Scientist: The target is a DUF5783 family protein from Halomicroarcula laminariae, possibly just one domain of it, and the binder is a nanobody.

Target sequence: MTDFDPEQFEDKYANYFPQLQKAYQQAFEVMNDRYDSELVHAIDQQILNESEPFYDDDQGFYVELPESPVDRLTAIIVDDEKLSTVLEEYVGQIETELHDIFGVER

Starting nanobody: QVQLVESGGGLVQPGGSLRLSCAASGFILSKFAMNWYRQVPGQGLEWVTSILIKGRTNYADSVKGRFTVSRDNPKSTVSLQMNSLKPEDTGVYYCMAVRLSAGSFDHWGQGTQVTVSS

Computed backbone of the complex, before any changes:
């Protein structure tokens, strides 16, 4: 279930889709408990829905965000500095969940 | 209503070419990674190619150099150019859209038949 092969991650949606879904869902639950639910939903729906997870042997799992991610949030009004902070934490949480689910050391 | 509709399949001789099209409606194509799969009779689904949200492409070894995937986000279409076709490429080709989020989901088309035969 958690055996990870970096070559198979090149076709991550065919090989690892359930694990990717689980990582995003678990990170959402952590963030939704920590921050305002409307903010976390907006980040998920307006920024993270255009994100992509990757793996690198040196770096481990990382998540690429779309261009100008702060500008994509329109569902609520929030200070840009707060949004950037929460977004960084959320991305970090997704990366943590990926490492945990795949059994890869950080 | 979310739909993916493949077209462009048909009968072609070995060495020939076909261009498949996948038309999306009911969702914003640019937010999805797009994939092509094929089903060969008597076998499971085989991944053929992906084109990611930012336009990066990956190909199965069996089609690399012969197939080219592209996306046209304003027209809500993905295309698969298939050159130098072989009998082994025969199958039903499916377009699939996928997105990750807290409510991640995938959508599949109904498929289009490609037959490569003398």
């Amino acid at each position: 279930m958690t055996d990870f092969d970096p070559e198979q991650f090149e076709d991550k949606y065919a090989n690892y889709f359930p694990q990717l879904q689980k990582a995003y869902q678990q990170a959402f639950e952590v963030m939704n408990d920590r921050y305002d639910s409307e903010l976390v939903h907006a980040i998920d729906q307006q920024i993270l829905n255009e994100s992509e997870p990757f793996y690198d042997d040196d770096q481990g799992f990382y998540v690429e965000l779309p261009e100008s991610p702060v500008d994509r949030l329109t569902a609520i009004i929030v200070d840009d500095e707060k949004l950037s902070t929460v977004l960084e934490e959320y991305v970090g949480q997704i990366e943590t969940e990926l490492h945990d689910i795949f059994g890869v050391e950080r | 209503q979310v739909q993916l509709v493949e077209s462009g399949g048909g009968l072609v001789q070995p060495g020939g070419s076909l261009r498949l099209s996948c038309a999306a409606s009911g969702f914003i194509l640019s937010k999805f990674a797009m994939n092509w799969y094929r089903q060969v009779p008597g076998q499971g689904l085989e991944w053929v190619t992906s084109i990611l949200i930012k336009g990066r492409t990956n190909y199965a070894d069996s089609v690399k150099g012969r197939f080219t995937v592209s996306r046209d986000n304003p027209k809500s279409t993905v295309s698969l150019q298939m050159n130098s076709l072989k009998p082994e490429d025969t199958g039903v080709y499916y377009c699939m859209a996928v997105r990750l989020s807290a409510g991640s989901f995938d959508h599949w088309g109904q498929g289009t038949q490609v037959t490569v035969s003398s």

What is the site like?

Colleague: It combines a helical surface bearing Tyr13, Phe17, Leu20, Tyr24 and Phe28 with acidic residues such as Asp44, Glu50, Glu52 and Glu64. The nanobody's CDR3 loop lies against the helices, while CDR2 meets the strands. Numbering is sequential along each chain, with no antibody scheme. All structures and binding effects here are computed, and none is measured.

Scientist: What does K54F do in CDR2?

Colleague: It brings a large predicted loss. The binder's Lys54 hydrogen-bonds to the backbone of target Leu65, which phenylalanine's side chain cannot do. The variant has no reliable pose, so its contacts are unknown.

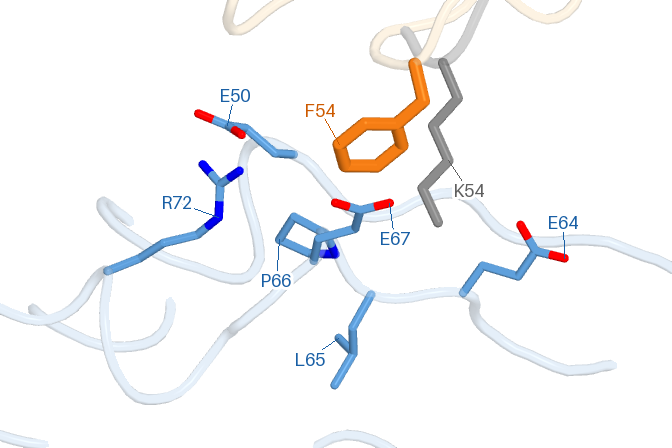
K54F near target Glu64, Leu65 and Pro66, with the old side chain gray, the new one orange and target residues blue. These views use one predicted model apiece and draw its polar contacts as dashes; the text counts only contacts that most of the models share.

Scientist: And K54V with S104T in CDR3?

Colleague: Again the predicted loss is large, with no dependable pose. Valine also lacks lysine's amine, which may be the shared problem. But threonine adds a branch where Ser104 meets target Phe17 and Gln21, so either could contribute.

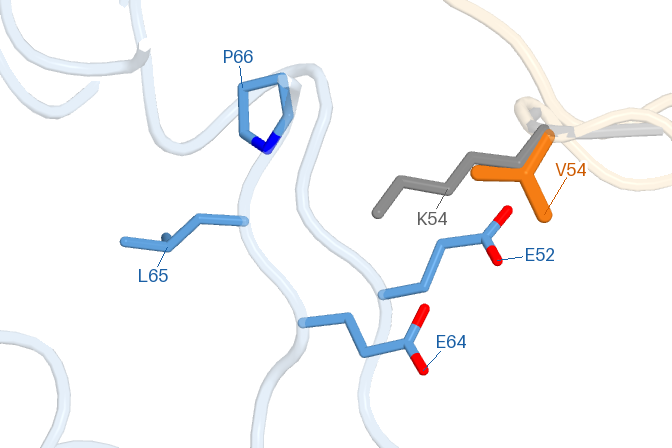
K54V, overlaid on the earlier pose, near target Glu64, Leu65 and Pro66.

Scientist: What about K31R in CDR1 with L100E in CDR3?

Colleague: A large predicted loss follows, and the pose is uncertain. Lys31 rests against target Glu50, and arginine keeps its charge. Leu100 nestles among target Tyr13, Phe17, Leu20, Tyr24 and Pro53. Burying a carboxylate there seems the likelier cause, though it isn't isolated.

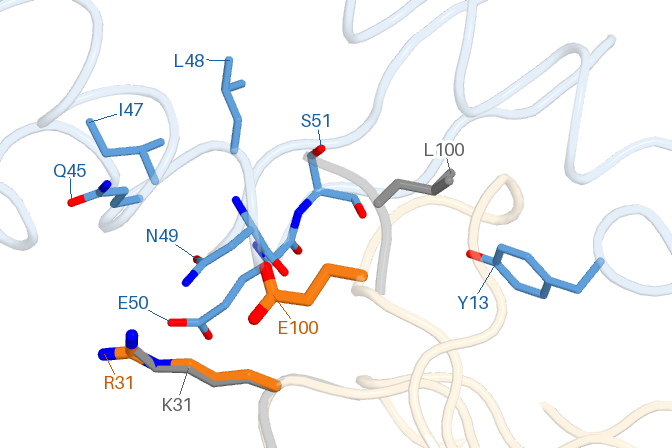
L100E and K31R, overlaid on the earlier pose, with target Tyr13, Asn49 and Glu50.

Scientist: How do R99Q and A102S fare in CDR3?

Colleague: They give a predicted gain and become the baseline. Gln99 contacts target Asn49 as arginine did. Ser102 keeps alanine's packing on target Phe28 and its backbone hydrogen bond to Asp44, and adds a hydroxyl bond to that aspartate. Elsewhere, binder Asp106 reaches Phe17, while Arg56 loses its salt bridge to Glu64. The added bond plausibly helps, but the credit belongs to the pair.

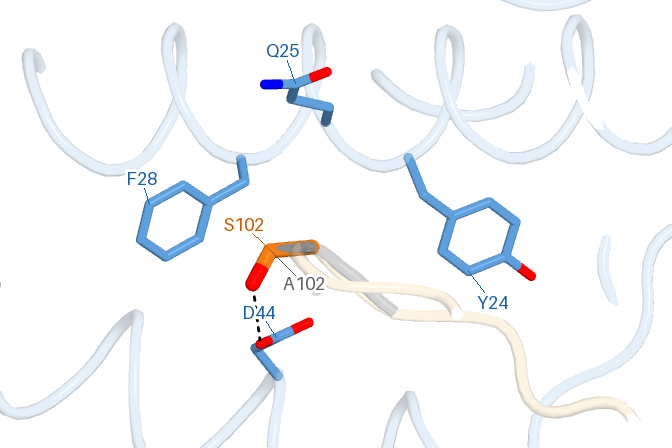
A102S beside target Tyr24, Phe28 and Asp44.

Scientist: From there, I53L in CDR2 with S102T?

Colleague: The predicted loss is large. Leu53 retains isoleucine's contacts with target Glu50 and Glu52. Thr102 still touches Phe28, keeps both bonds to Asp44 and also packs against it. Binder Ser104 loses a backbone hydrogen bond to Gln21, but the contacts hardly explain so large a drop.

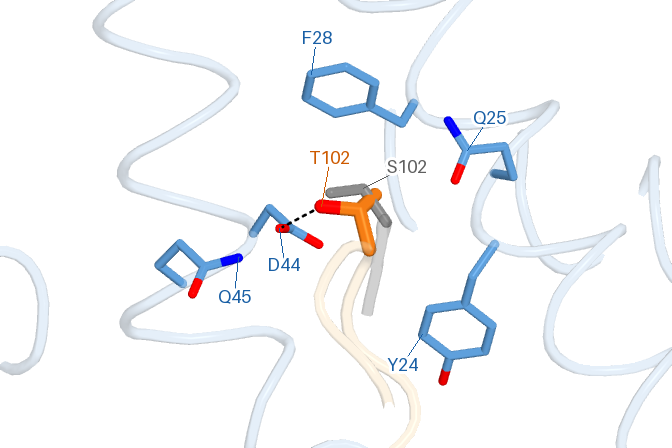
S102T beside target Phe28, Asp44 and Gln45.

Scientist: Suppose CDR3 takes S101G and S104A.

Colleague: That is a predicted loss. Position 101 only grazes target Tyr24 and Asp44 either way. Ala104 still meets Phe17 and Gln21, but the backbone bond to Gln21 goes, as does binder Asp106's contact with Phe17. Removing both hydroxyls may loosen the loop.

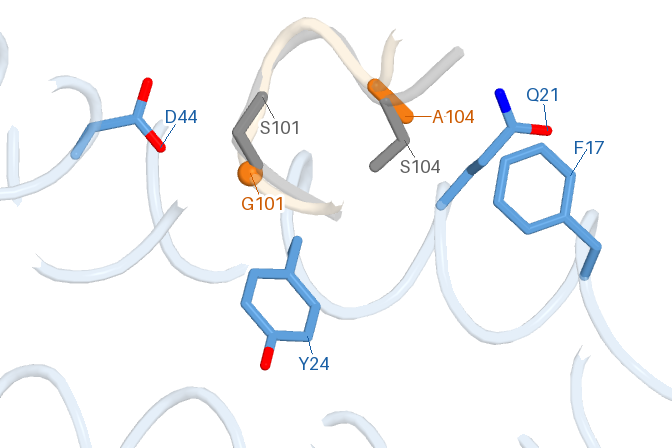
S104A and S101G with target Phe17, Gln21, Tyr24 and Asp44.

Scientist: What happens with I53Q plus F105Y in CDR3?

Colleague: They produce a large predicted loss. Gln53 bonds to the backbone of target Asn49 but gives up isoleucine's packing on Glu50 and Glu52 and its backbone bond to Glu52. Binder Leu52 also leaves Phe54. Phe105 only brushed Phe17 and Gln21, and tyrosine makes no lasting contact, so I suspect the disturbed CDR2.

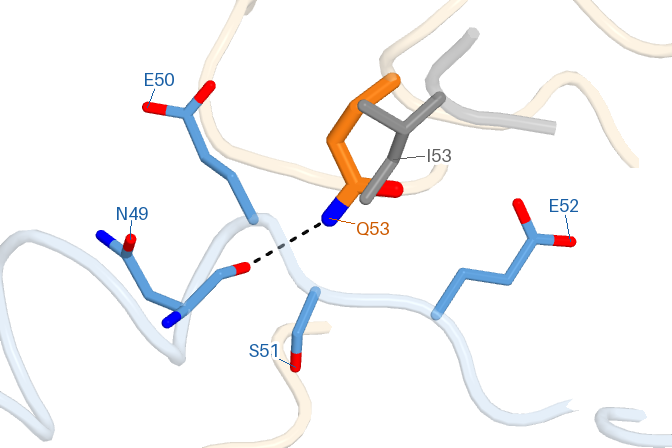
I53Q near target Asn49, Glu50 and Glu52.

Scientist: And L100I with F105L?

Colleague: The result is a predicted loss. Ile100 keeps four of leucine's partners but misses target Pro53, and Leu105 has no stable contact. The Ser104 backbone bond to Gln21 and the Asp106 contact with Phe17 also disappear. Isoleucine branches nearer the backbone and may fit the pocket less well, though Leu105 could contribute.

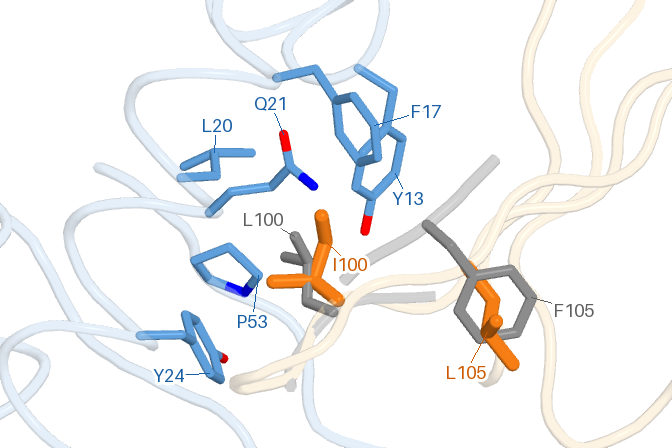
L100I and F105L with target Tyr13, Phe17, Leu20, Tyr24 and Pro53.

Scientist: Does Q99N alone matter?

Colleague: Yes, it causes a predicted loss. The shorter amide still touches target Asn49. Binder Ser101 picks up Asp44 while Ser104 stops packing against Gln21, suggesting that the shortening subtly rearranges the loop.

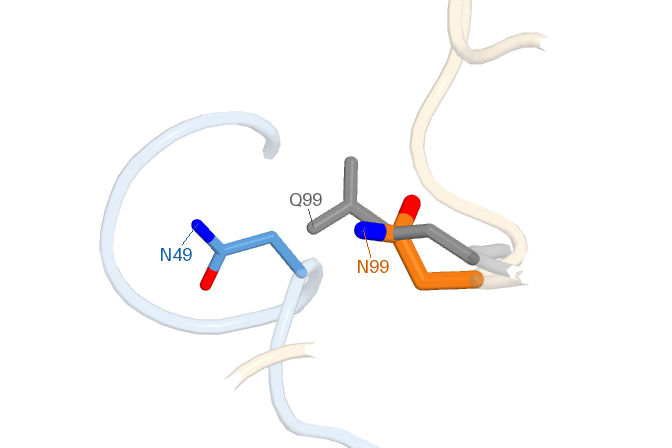
Q99N beside target Asn49.

Scientist: What about A33S in CDR1?

Colleague: A predicted gain makes this variant the baseline. Ser33 keeps alanine's packing on target Tyr13 and adds a hydrogen bond to Glu52, although binder Ile53 loses its backbone bond to that residue. A small hydroxyl seems well suited to a spot between a ring and a carboxylate.

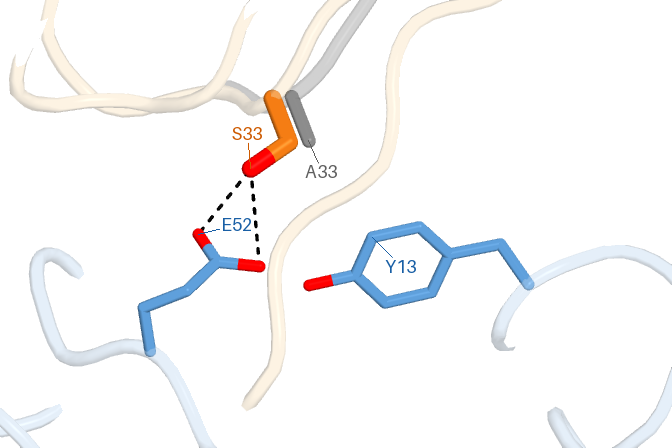
A33S with target Tyr13 and Glu52.

Scientist: Next, F105Q with D106V in CDR3?

Colleague: Together they yield a predicted gain and join the baseline. Phe105 barely reached target Phe17, and Gln105 has no steady partner. Val106 lies against Phe17 as aspartate did. A nonpolar group probably suits that ring better, and an acidic target may favor losing a negative charge, but the two substitutions aren't separated.

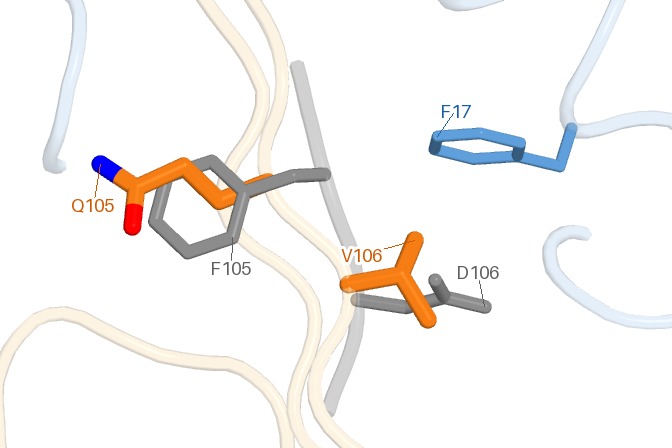
D106V and F105Q with target Phe17.

Scientist: How does N58K do in CDR2?

Colleague: The prediction is essentially unchanged, so the baseline stays. Asn58 skims target Glu10. Lysine packs against it but also approaches the positive Lys12, and the effects may cancel.

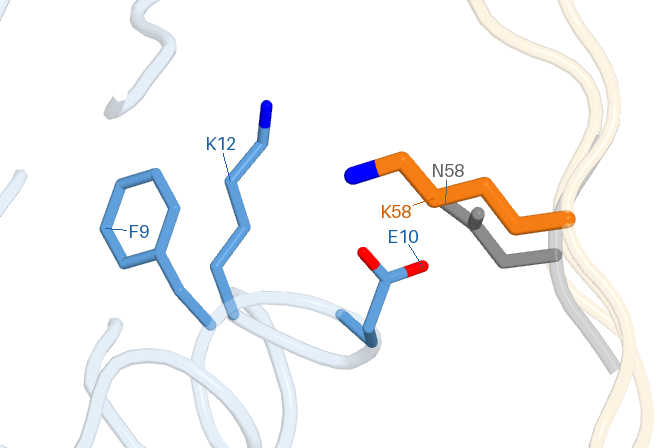
N58K near target Glu10 and Lys12.

Scientist: And N58K together with L52K?

Colleague: That pair comes out as a predicted loss. Lys52 trades leucine's packing on target Glu52 and Phe54 for a salt bridge to Glu52, and Lys58 bridges to Glu52 and Glu64. The pose shifts, making new contacts with Tyr13, Ala14 and Gln21. Meanwhile binder Lys31 leaves Glu50, Ser33 loses its bond to Glu52, and framework Tyr37 loses its bond to Ala14's backbone. Since N58K alone was neutral, L52K is implicated, at least in this combination.

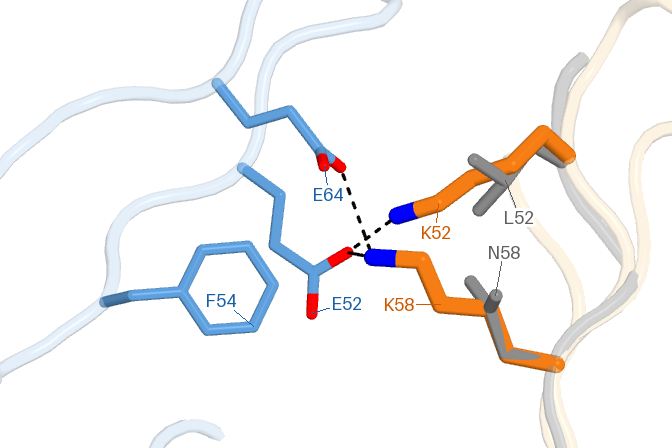
L52K and N58K with target Glu52, Phe54 and Glu64, the old binder overlaid on the new pose.

Scientist: What does R56P do in CDR2?

Colleague: There is no clear predicted change, and it isn't kept. In this baseline Arg56 lies on target Phe54 and bridges to Glu64. Proline does neither, while binder Tyr37 gains a hydrogen bond to Asp11. Arginine's contacts appear dispensable here.

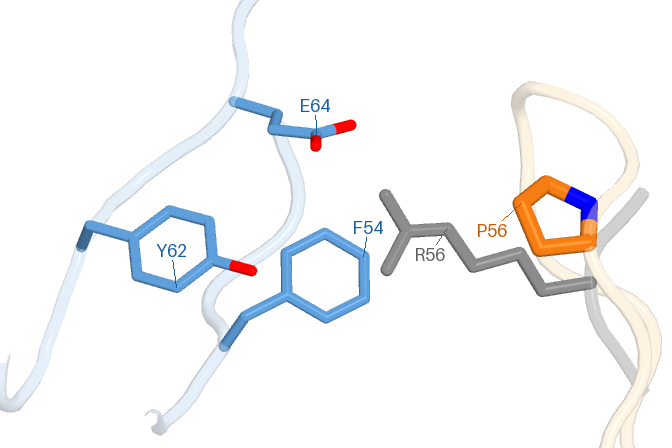
R56P near target Phe54, Tyr62 and Glu64.

Scientist: And R56W with N58L?

Colleague: Here there is a predicted loss. Trp56 finds no steady partner, and Leu58 only brushes target Glu10, as asparagine did. Binder Lys54 takes up the bridge to Glu64, and Tyr37 bonds to Asp11. Proline shed the same arginine contacts harmlessly, so the cost may come from exposed hydrophobic groups.

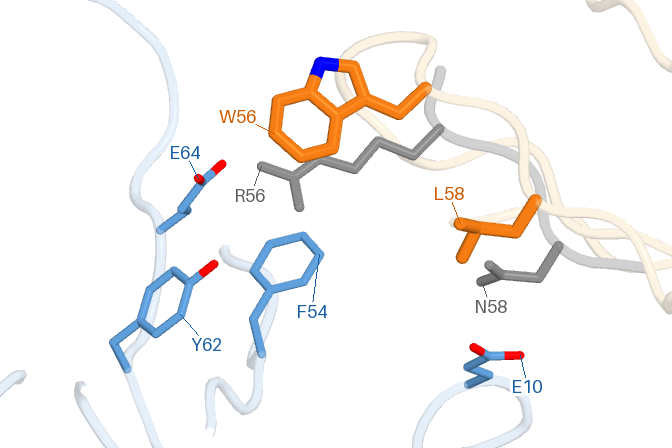
R56W and N58L with target Glu10, Phe54 and Glu64.

Scientist: How about N58D with S101Y?

Colleague: The variant shows a predicted loss. Asp58 stays at the fringe of target Glu10. Tyr101 keeps serine's present contact with Asn49 and adds Asp44, and binder Tyr37 again bonds to Asp11. Charge repulsion or crowding could be responsible, but the contacts don't settle it.

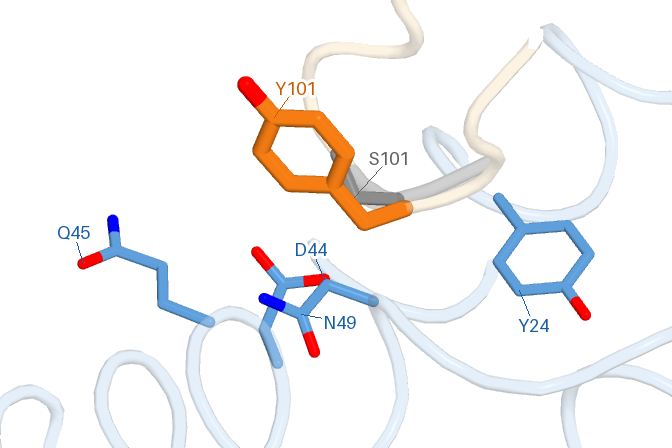
S101Y near target Tyr24, Asp44 and Asn49.

Scientist: And R56G with S104N?

Colleague: Those lead to a large predicted loss. Gly56 gives up target Phe54 and Glu64, and Asn104 keeps Gln21 but leaves Phe17. Binder Tyr37 moves from Ala14 to Tyr13's backbone, while Trp47 meets Ala14 and Leu52 meets Tyr13. Given the proline result, lost packing on Phe17 or glycine's flexibility seems likelier to matter than the missing salt bridge.

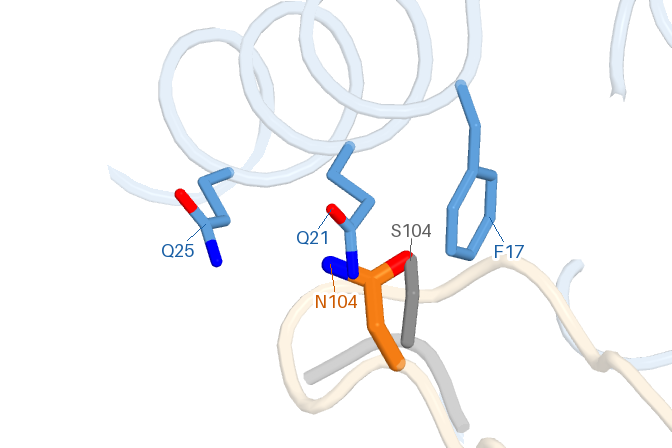
S104N near target Phe17, Gln21 and Gln25.

Scientist: Which design is best overall?

Colleague: The one carrying A33S, R99Q, A102S, F105Q and D106V. It shows a large predicted gain over the start, with a confidently modelled interface.

Final nanobody: QVQLVESGGGLVQPGGSLRLSCAASGFILSKFSMNWYRQVPGQGLEWVTSILIKGRTNYADSVKGRFTVSRDNPKSTVSLQMNSLKPEDTGVYYCMAVQLSSGSQVHWGQGTQVTVSS

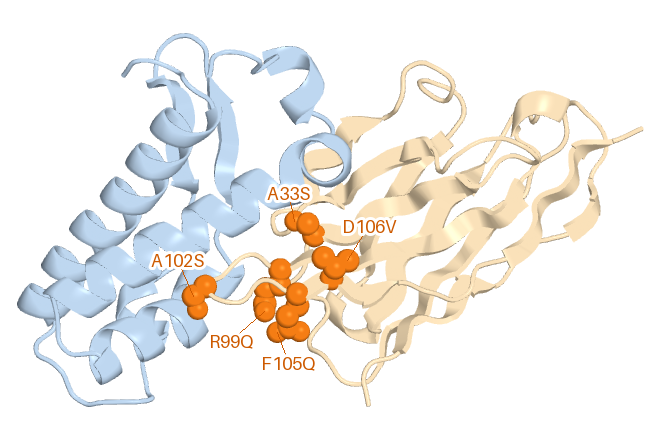
The final complex, with the target pale blue, the binder pale orange and side chains that differ from the start as orange spheres.

Scientist: So what does this target want from a binder?

Colleague: The predictions favor a hydrophobic center, with binder Leu100 in the pocket formed by target Tyr13, Phe17, Leu20, Tyr24 and Pro53, and Val98 and Val106 against Phe17. Around it they favor small hydroxyls, with Ser33 bonding to target Glu52 and Ser102 to Asp44, and glutamine over asparagine at binder position 99, beside Asn49.

In CDR2 they favor Leu52 against target Phe54, Ile53 against Glu50, and Lys54 reaching Leu65's backbone. Framework Tyr37 and Trp47 support the interface at Ala14 and Asp11. Binder positions 56 and 58 tolerate some change, and 105 needs no target contact.

They disfavor hydrophobic replacements for Lys54 and trading Leu52's packing for salt bridges. Charge or altered branching at 100, and any replacement of Ser101 or Ser104, also look risky, though each appears only alongside another substitution.